# Replacements in an antibody Fv against a Flavobacteriaceae HTH psq-type domain

The target was an HTH psq-type domain-containing protein from Flavobacteriaceae: MNTGKKSYQKVTLETKLFVVDQILNGQVSTNFASKKYDVPRTTISYWIRKYSTLVQQNTGMSKNDEIKV

The starting design was an antibody Fv, numbered sequentially along each chain: VH: QVQLVQSGAEVKKPGASVKVSCKASGYTFTSYDYHWVRQAPGQGLEWMGTIDPKINIKNYAQKFQGRVSMTRDTSTSTVYMELSSLRYEDTAVYYCARTADVDDDDDNVEVDDALEYWGQGTLVTVSS VL: QSVLTQPASVSGSPGQSITISCTGTSSDIGDDDVVSWYQQHPGKAPKLMIYEVSKRASGVSSRFSGSKSGNTASLTISGLQAEDEADYYCFSWILNLGYVFGGGTKLTVL

Predicted structure:
């Protein structure tokens, strides 16, 4: 079986925000995101708790706006 | 050993502000999230907000939005909570709390955000 | 009023078991394993008892157990002892509100 996806690669902040946005908009479930990004479901839930407010604050902004850390 | 040591009790008048500090020791300060929780006399616990000191992201309970500011100083391993426009009902014990042990690499580790370690509490009394 | 509903009080006799409930709305607890329980004795800071619904914190007696069904999390204390008399709070995350404590439950051991 090909396991070319690296389960321990660091996920960028931009990807975390994208995933949270997709979940909040009902596009994907936490379980699906967990499998797609090879991280525990609880980690996905943590991203939602940590970044939901930030993501929601940016939904009225340009799609090209970046969130600085 | 993990310790969270808070600043001392404060007495304030209505309309003033208070800033409570919480100094962490015994571990890597930026590896964890910090929450502020208050408890009015005879009442239950009330979550006020959280801060991630590594990336300086904060989330405040809606009730306190506009009156609360959570900050940190990484050089002193300290988080702060400032509450402005104080009212009599803000009289409470204010706690800081740290999340349970987690790895800095949050992509590959189950994150437990339960409040494992608590400061001793800071009594803030709002009185004329 | 908290959106996480706990009974105001429960009581039991030494040696019995009791359960404290924590109920959210249909989406508040159901999809997430983020429920923790805290014990608070008078004048003391809260103490973490249960995290991730059912995992015991370090040093917590196996008499304490947690579970979840639908939108209700439960803390069960078996073999009640006098020192279990305290206030108990559930804690969870609610979409669009953030973290929330339940209203608290006073446990009396008779």
């Amino acid at each position: 079986m090909n396991t070319g996806k690296k389960s321990y690669q660091k996920v960028t902040l931009e990807t975390k925000l994208f995933v949270v946005d997709q979940i909040l908009n009902g596009q994907v479930s936490t379980n699906f995101a967990s499998k797609k990004y090879d991280v525990p479901r609880t980690t996905i839930s943590y991203w939602i708790r940590k970044y939901s407010t930030l993501v929601q604050q940016n939904t009225g902004m340009s799609k090209n706006d970046e969130i600085k850390v | 050993q993990v310790q969270l040591v808070q600043s001392g009790a404060e007495v304030k008048k209505p309309g003033a502000s208070v800033k409570v500090s919480c100094k962490a020791s015994g571990y890597t300060f930026t590896s964890y999230d910090y929450h502020w929780v208050r408890q009015a006399p005879g009442q239950g616990l009330e979550w006020m907000g959280t801060i991630d000191p590594k990336i300086n992201i904060k989330n405040y309970a809606q009730k306190f939005q506009g009156r609360v500011s959570m900050t940190r100083d990484t050089s002193t391993s300290t988080v702060y909570m400032e509450l402005s426009s104080l009212r009599y009902e803000d009289t409470a014990v204010y706690y800081c709390a740290r999340t349970a042990d987690v790895d800095d690499d949050d992509d590959n580790v189950e994150v437990d955000d339960a409040l494992e370690y608590w400061g001793q509490g800071t009594l803030v009394t709002v009185s004329s | 009023q908290s959106v996480l509903t706990q009974p105001a009080s429960v009581s039991g006799s030494p040696g019995q078991s009791i359960t404290i409930s924590c109920t959210g709305t249909s989406s508040d607890i159901g999809d997430d394993d983020v429920v923790s329980w805290y014990q608070q004795h008078p004048g003391k800071a809260p103490k973490l008892m249960i995290y991730e619904v059912s995992k015991r914190a370090s040093g917590v007696s196996s008499r304490f157990s947690g579970s979840k069904s639908g939108n209700t999390a439960s803390l069960t204390i078996s073999g009640l002892q006098a020192e279990d008399e305290a206030d108990y709070y559930c804690f969870s995350w609610i979409l669009n509100l953030g973290y929330v404590f339940g209203g608290g439950t006073k446990l009396t051991v008779l």

Every structure and every verdict on binding came from computation, not measurement.

The Fv sat mainly against a basic, aromatic helical surface. Heavy D33 and D52 formed salt bridges with target K50, heavy D106 and D107 with target K16, and heavy D113 with target R49. Heavy I57 lay against target Y51 and heavy V111 against target Y46, while light V34, W93 and Y99 gathered around target R49. This design was the first reference.

## 1. Heavy I55E

The predicted effect of heavy I55E on binding was positive. The isoleucine had only grazed target K50 and Y51, whereas glutamate formed a salt bridge with K50 and a hydrogen bond to Y51. These probably outweighed the backbone hydrogen bond from light D31 to target R41, lost as the pose shifted. The candidate became the reference.

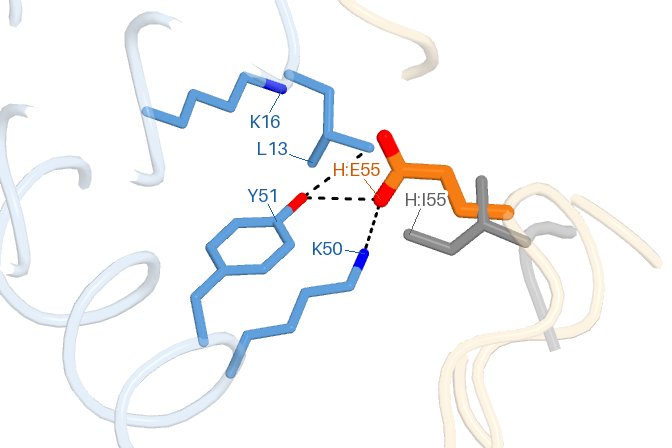
Heavy I55E near target K16, K50 and Y51, with the old side chain gray, the new one orange and target residues blue. Each close-up shows one of several predicted models, with close polar atoms joined by dashes; some don't hold up in repeat predictions, and the text doesn't count them.

## 2. Heavy E55S

Modelling placed heavy E55S below the reference. No reliable pose emerged, but serine is uncharged and probably too short to keep glutamate's bonds with target K50 and Y51. E55 stayed.

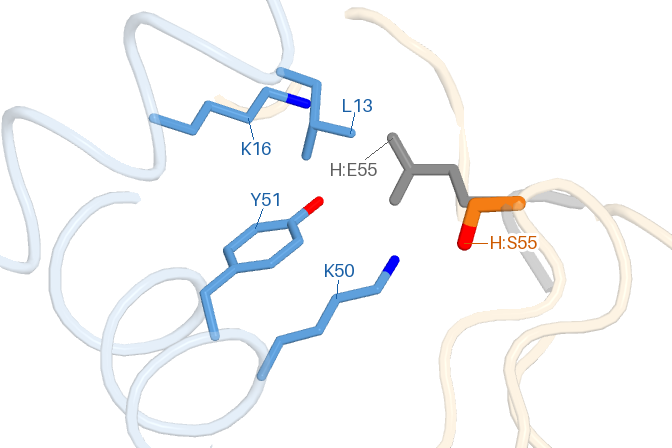
Heavy E55S, laid onto the earlier pose, near target K16, K50 and Y51.

## 3. Heavy N108M

Heavy N108M left predicted binding about unchanged. The asparagine now only brushed target V39, P40 and T43. In a shifted pose, methionine rested against target Y8, as did heavy E110, and made backbone hydrogen bonds to Y8 and T43. These contacts brought no clear gain, and N108 stayed.

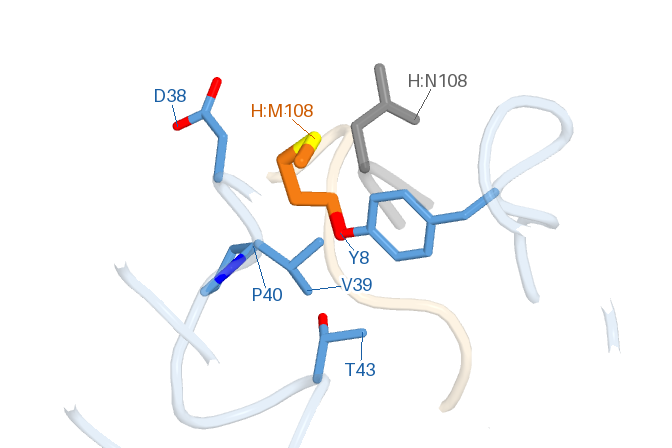
Heavy N108M near target Y8, P40 and T43, with the old binder laid onto the new pose.

## 4. Heavy N59A/D113W and light L95V

The computed effect of heavy N59A/D113W with light L95V was detrimental, and the pose was uncertain. Heavy N59 had hydrogen-bonded to target T53 and the K50 backbone, and heavy D113 had paired with target R49. Light L95 had no stable contact. Removing either polar side chain could explain the drop. The reference stood.

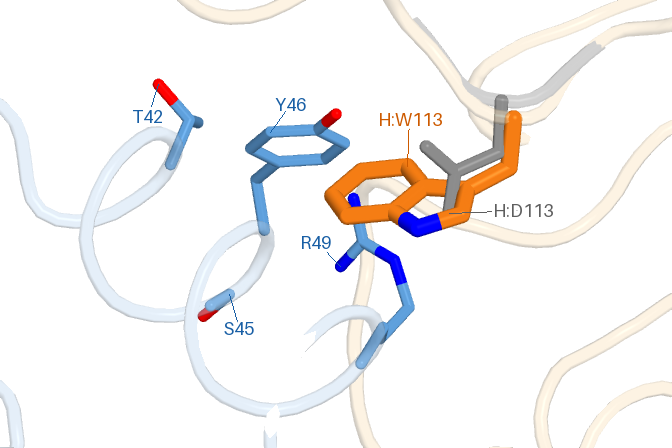
Heavy D113W, laid onto the earlier pose, near target Y46 and R49.

## 5. Heavy I57L/D104L and light Y99E

With heavy I57L/D104L and light Y99E, predicted binding deteriorated sharply. Heavy I57 had rested on target Y51, light Y99 had grazed target R49, and heavy D104 had no lasting contact. Without a dependable new pose the cause remained open, and the candidate was dropped.

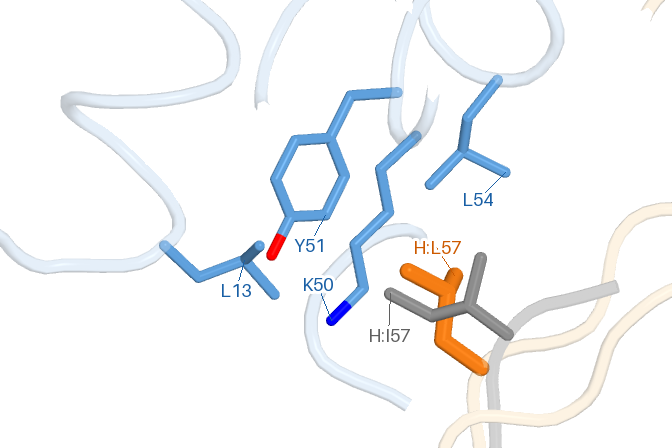
Heavy I57L near target K50, Y51 and L54.

## 6. Heavy I57V/V102T/N108D

Heavy I57V/V102T/N108D outperformed the reference in the prediction. In a shifted pose, heavy V57 kept the packing on target Y51 and added L54. Heavy D108 exchanged glancing contacts for packing on target W47 and a hydrogen bond to the K10 backbone. Position 102 stayed out of contact.

Elsewhere, heavy K54 and D106 gained hydrogen bonds to the target K6 backbone and T43, respectively, while heavy D33 lost its bond to target Y46. No replacement could be credited alone, and all three were carried forward.

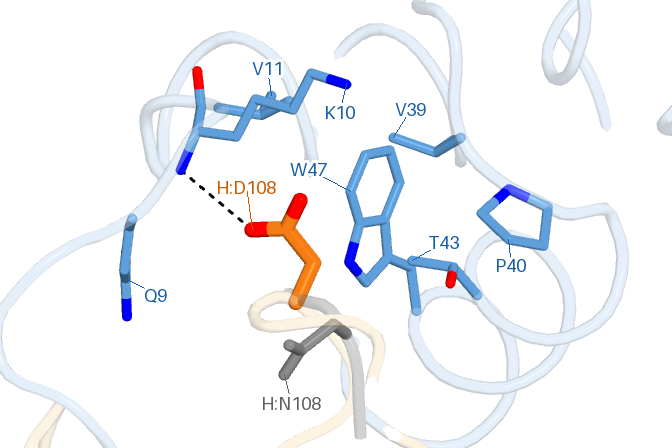
Heavy N108D near target K10, T43 and W47.

## 7. Heavy D101Y/D103S and light N96S

Heavy D101Y/D103S with light N96S had a negative predicted effect. Heavy Y101 lacked aspartate's hydrogen bond to the target G4 backbone, heavy S103 only skimmed target Y46, and light S96 lost a faint contact with target Q56. The pose moved, gaining contacts at target Y46 and W47 but losing hydrogen bonds to the K6 and K50 backbones, apparently a poor exchange. Nothing was kept.

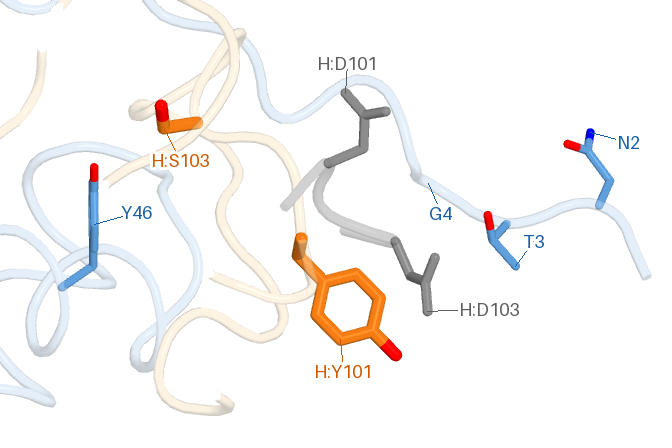
Heavy D101Y/D103S near target T3, G4 and Y46.

## 8. Heavy V57A/N59L/D101H

The calculation put heavy V57A/N59L/D101H far below the reference, with no trustworthy pose. Alanine offered less surface than valine for target Y51 and L54, and leucine could not supply asparagine's hydrogen bonds to target K50 and T53. The aspartate bonded to target G4 was also gone. Any of these might have mattered, and the reference stood.

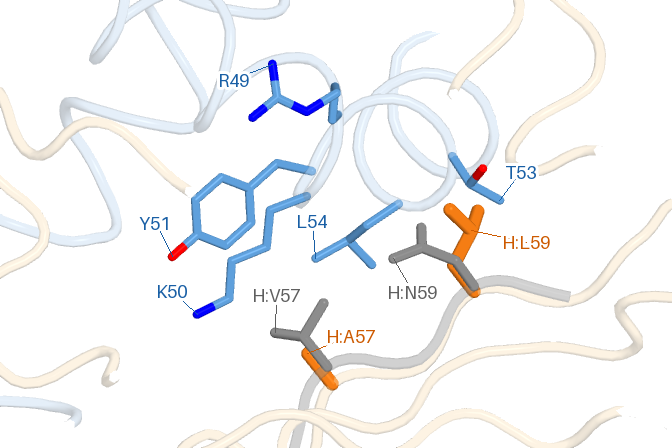
Heavy V57A/N59L, laid onto the earlier pose, near target K50, Y51, T53 and L54.

## 9. Heavy S31L/D103P and light Y99E

Heavy S31L/D103P with light Y99E hurt predicted binding badly and left the pose unresolved. Heavy S31 had sat against target G4 and shared a backbone hydrogen bond with K5, perhaps leaving little room for leucine. Heavy D103 had no stable contact, and light Y99 had brushed target R49. Y99E also appeared in candidate 5, making it suspect without isolating it. The candidate was discarded.

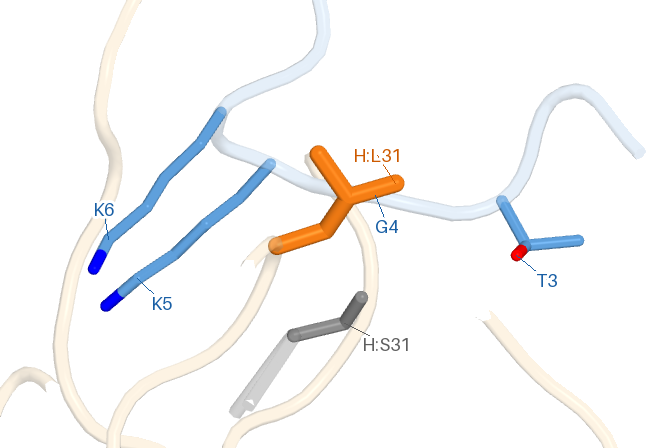
Heavy S31L near target G4, K5 and K6.

## 10. Heavy K58I/D103N/D107P

The modelled effect of heavy K58I/D103N/D107P was favorable. Heavy D107 had formed a salt bridge with target K6, whereas proline settled against target Y8 and V39. Heavy N103 grazed target Y46, and position 58 stayed out of contact.

The pose shifted: heavy E55 added a salt bridge to target K16, heavy V57 reached target K50, and heavy D33 regained target Y46. Contacts with target P40, T53 and the K6 backbone were lost. This candidate became the reference.

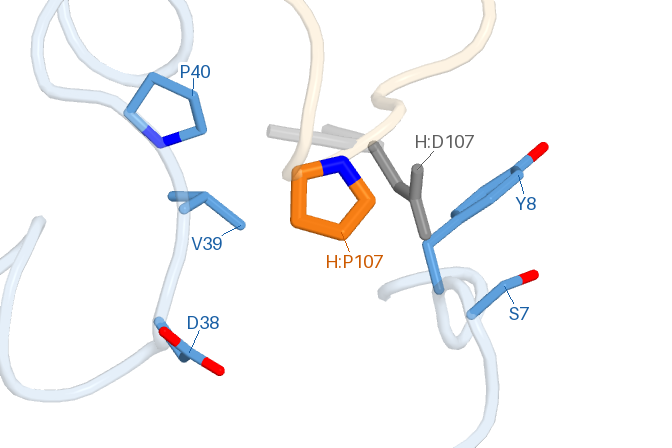
Heavy D107P near target Y8 and V39, with the old binder laid onto the new pose.

## 11. Heavy E55G/D108Y/V109T

After heavy E55G/D108Y/V109T, computed binding fell steeply. Glycine gave up E55's salt bridges to target K16 and K50 and its hydrogen bond to Y51, the likeliest cause given candidate 2. Heavy D108 had by now lost its contacts. In a shifted pose, heavy Y108 reached target K6 and Y8, and heavy D105 engaged target Y46, W47 and Y51, without compensating. Position 109 remained marginal. Nothing was kept.

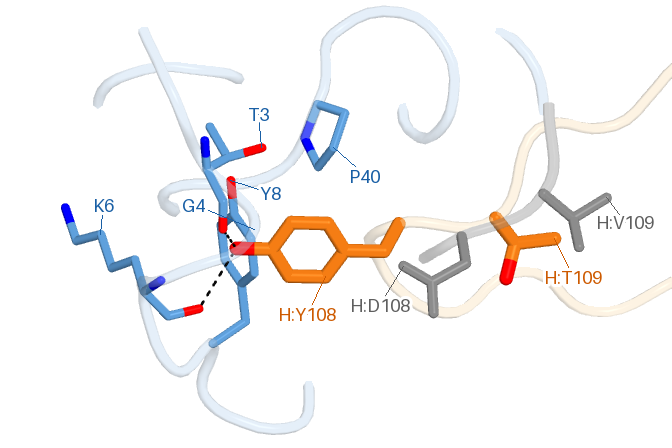
Heavy D108Y/V109T near target K6, Y8 and P40, with the old binder laid onto the new pose.

## 12. Heavy A114G and light I94A/L97S

Heavy A114G with light I94A/L97S underperformed the reference in the model. None of these positions held the target before or after, but light N96 lost its hydrogen bond to target Q56. The smaller residues may have loosened the loops. The reference stood.

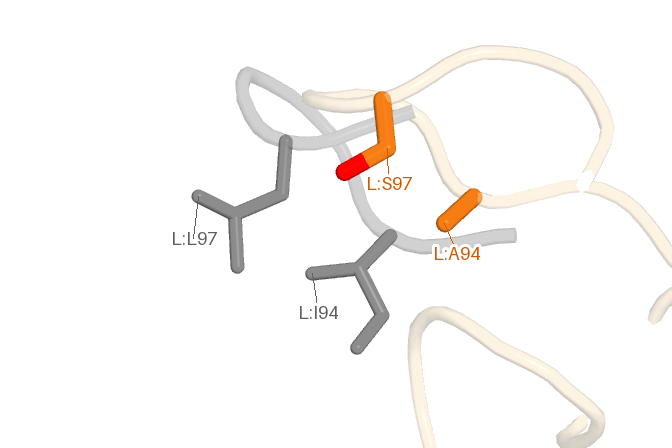
Light I94A/L97S, with no target residue close enough to draw.

## 13. Heavy P107D

The predicted effect of heavy P107D was negative. Proline's packing on target Y8 and V39 gave way, in a shifted pose, to a glancing contact with S7. This reversal isolated one part of candidate 10 and suggested that the nonpolar ring, or its rigidity, helped. P107 stayed.

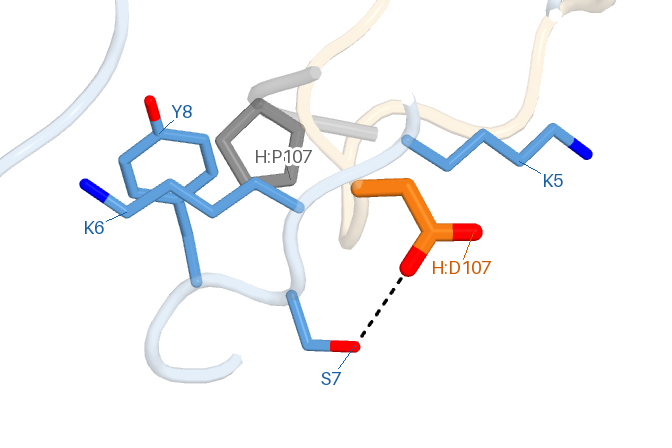
Heavy P107D near target S7 and Y8, with the old binder laid onto the new pose.

## 14. Heavy D112N

Modelling placed heavy D112N above the reference. The pose shifted, but neither residue had a stable target contact, so direct interactions did not explain the gain. Removing a charge may have eased repulsion within the very acidic CDR-H3. The candidate became the reference.

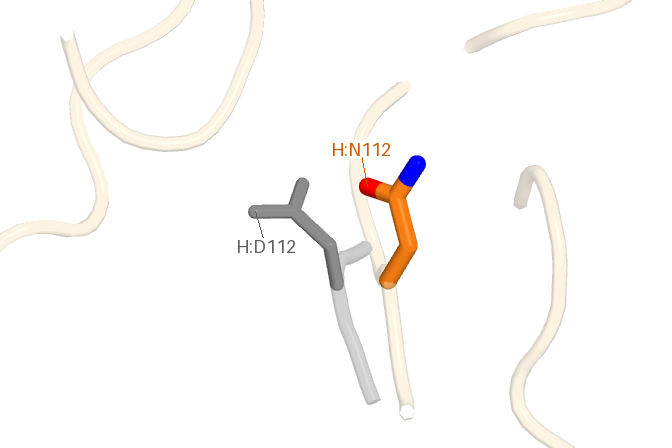
Heavy D112N, with no target residue close enough to draw.

## 15. Light Y99A

Light Y99A hurt predicted binding. Tyrosine had lain against target R49, which alanine did not reach, and light W93 also lost its packing on target I48 and S52. The ring probably both covered the arginine and supported the tryptophan. Y99 stayed.

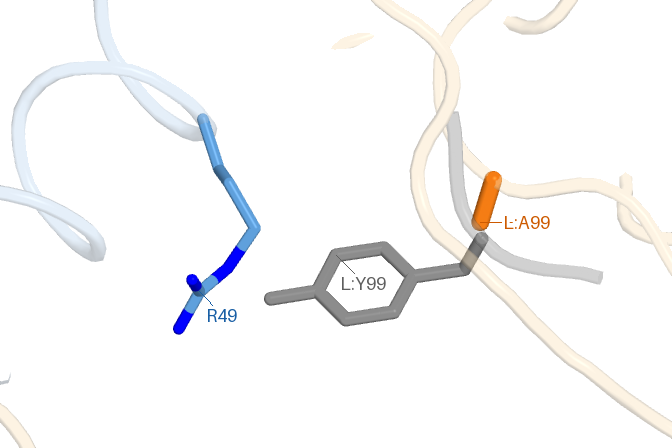
Light Y99A near target R49.

## 16. Light I94Y

The computed effect of light I94Y was neutral. Neither side chain engaged the target, consistent with a position that tolerated extra bulk without benefiting. I94 stayed.

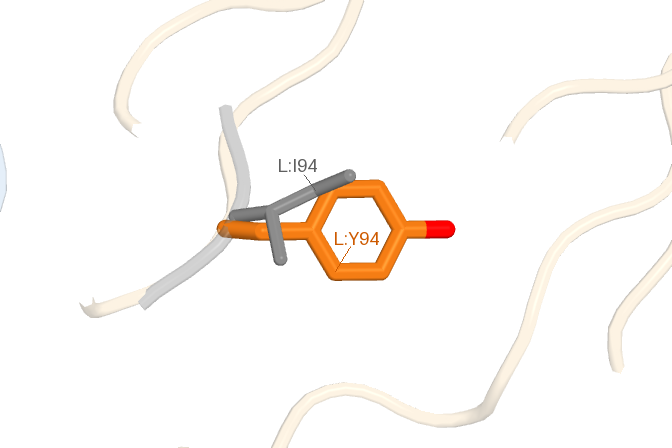
Light I94Y, with no target residue close enough to draw.

## 17. Heavy D33M/T102L/D108H

With heavy D33M/T102L/D108H, predicted binding deteriorated. Positions 33 and 102 still packed against target Y46, but methionine lacked aspartate's hydrogen bond to it. Position 108 stayed out of contact, and heavy V111 gained a backbone hydrogen bond to target T42. The lost bond to Y46 was a plausible but unisolated cause, and the reference stood.

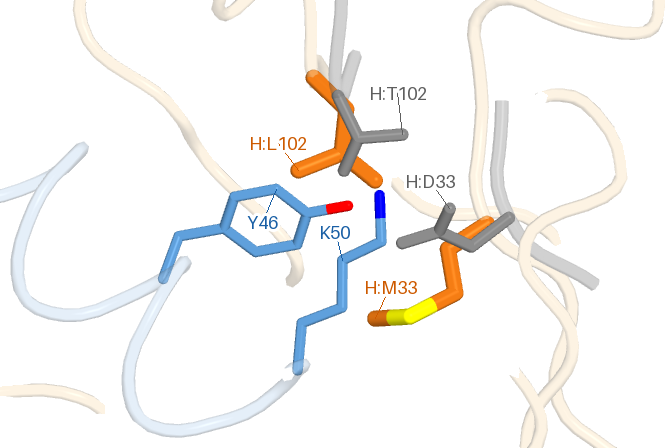
Heavy D33M/T102L near target Y46 and K50.

## The final design

Candidate 14 was the best overall, with a confidently modelled interface and predicted binding far better than at the start. It carried heavy I55E/I57V/K58I/V102T/D103N/D107P/N108D/D112N and an unchanged light chain.

Final sequence: VH: QVQLVQSGAEVKKPGASVKVSCKASGYTFTSYDYHWVRQAPGQGLEWMGTIDPKENVINYAQKFQGRVSMTRDTSTSTVYMELSSLRYEDTAVYYCARTADTNDDDPDVEVNDALEYWGQGTLVTVSS VL: QSVLTQPASVSGSPGQSITISCTGTSSDIGDDDVVSWYQQHPGKAPKLMIYEVSKRASGVSSRFSGSKSGNTASLTISGLQAEDEADYYCFSWILNLGYVFGGGTKLTVL

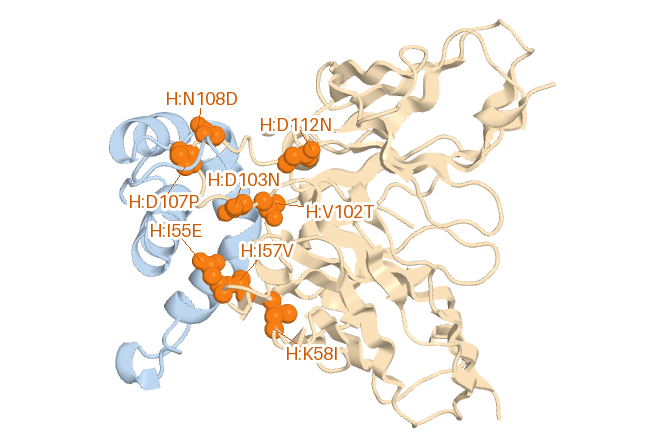
The final complex, with the target pale blue, the binder pale orange and side chains differing from the start as orange spheres.

## What the target wants

The predictions favored carboxylates aimed at the target's basic residues. Heavy E55 was the best supported, bridging target K16 and K50 and hydrogen-bonding to Y51. In the final model, heavy D52, D104, D105 and D113 also paired with target K50, K16, K10 and R49, respectively.

They favored close packing around those charges: heavy V57 on target K50 and Y51, heavy P107 on target Y8, heavy T102 and V111 on target Y46, and light V34, W93 and Y99 around target R49. Hydrogen bonds from heavy D33 to target Y46, heavy N59 to the target K50 backbone and light N96 to target Q56 completed the site, though these positions were changed only in groups.

Acidity was not favored everywhere, since proline did better than aspartate at heavy 107, and asparagine did better at heavy 112. The predictions argued against small uncharged residues at heavy 55, against removing the ring at light 99 and, less certainly, against trimming several loop residues at once, even those out of contact with the target.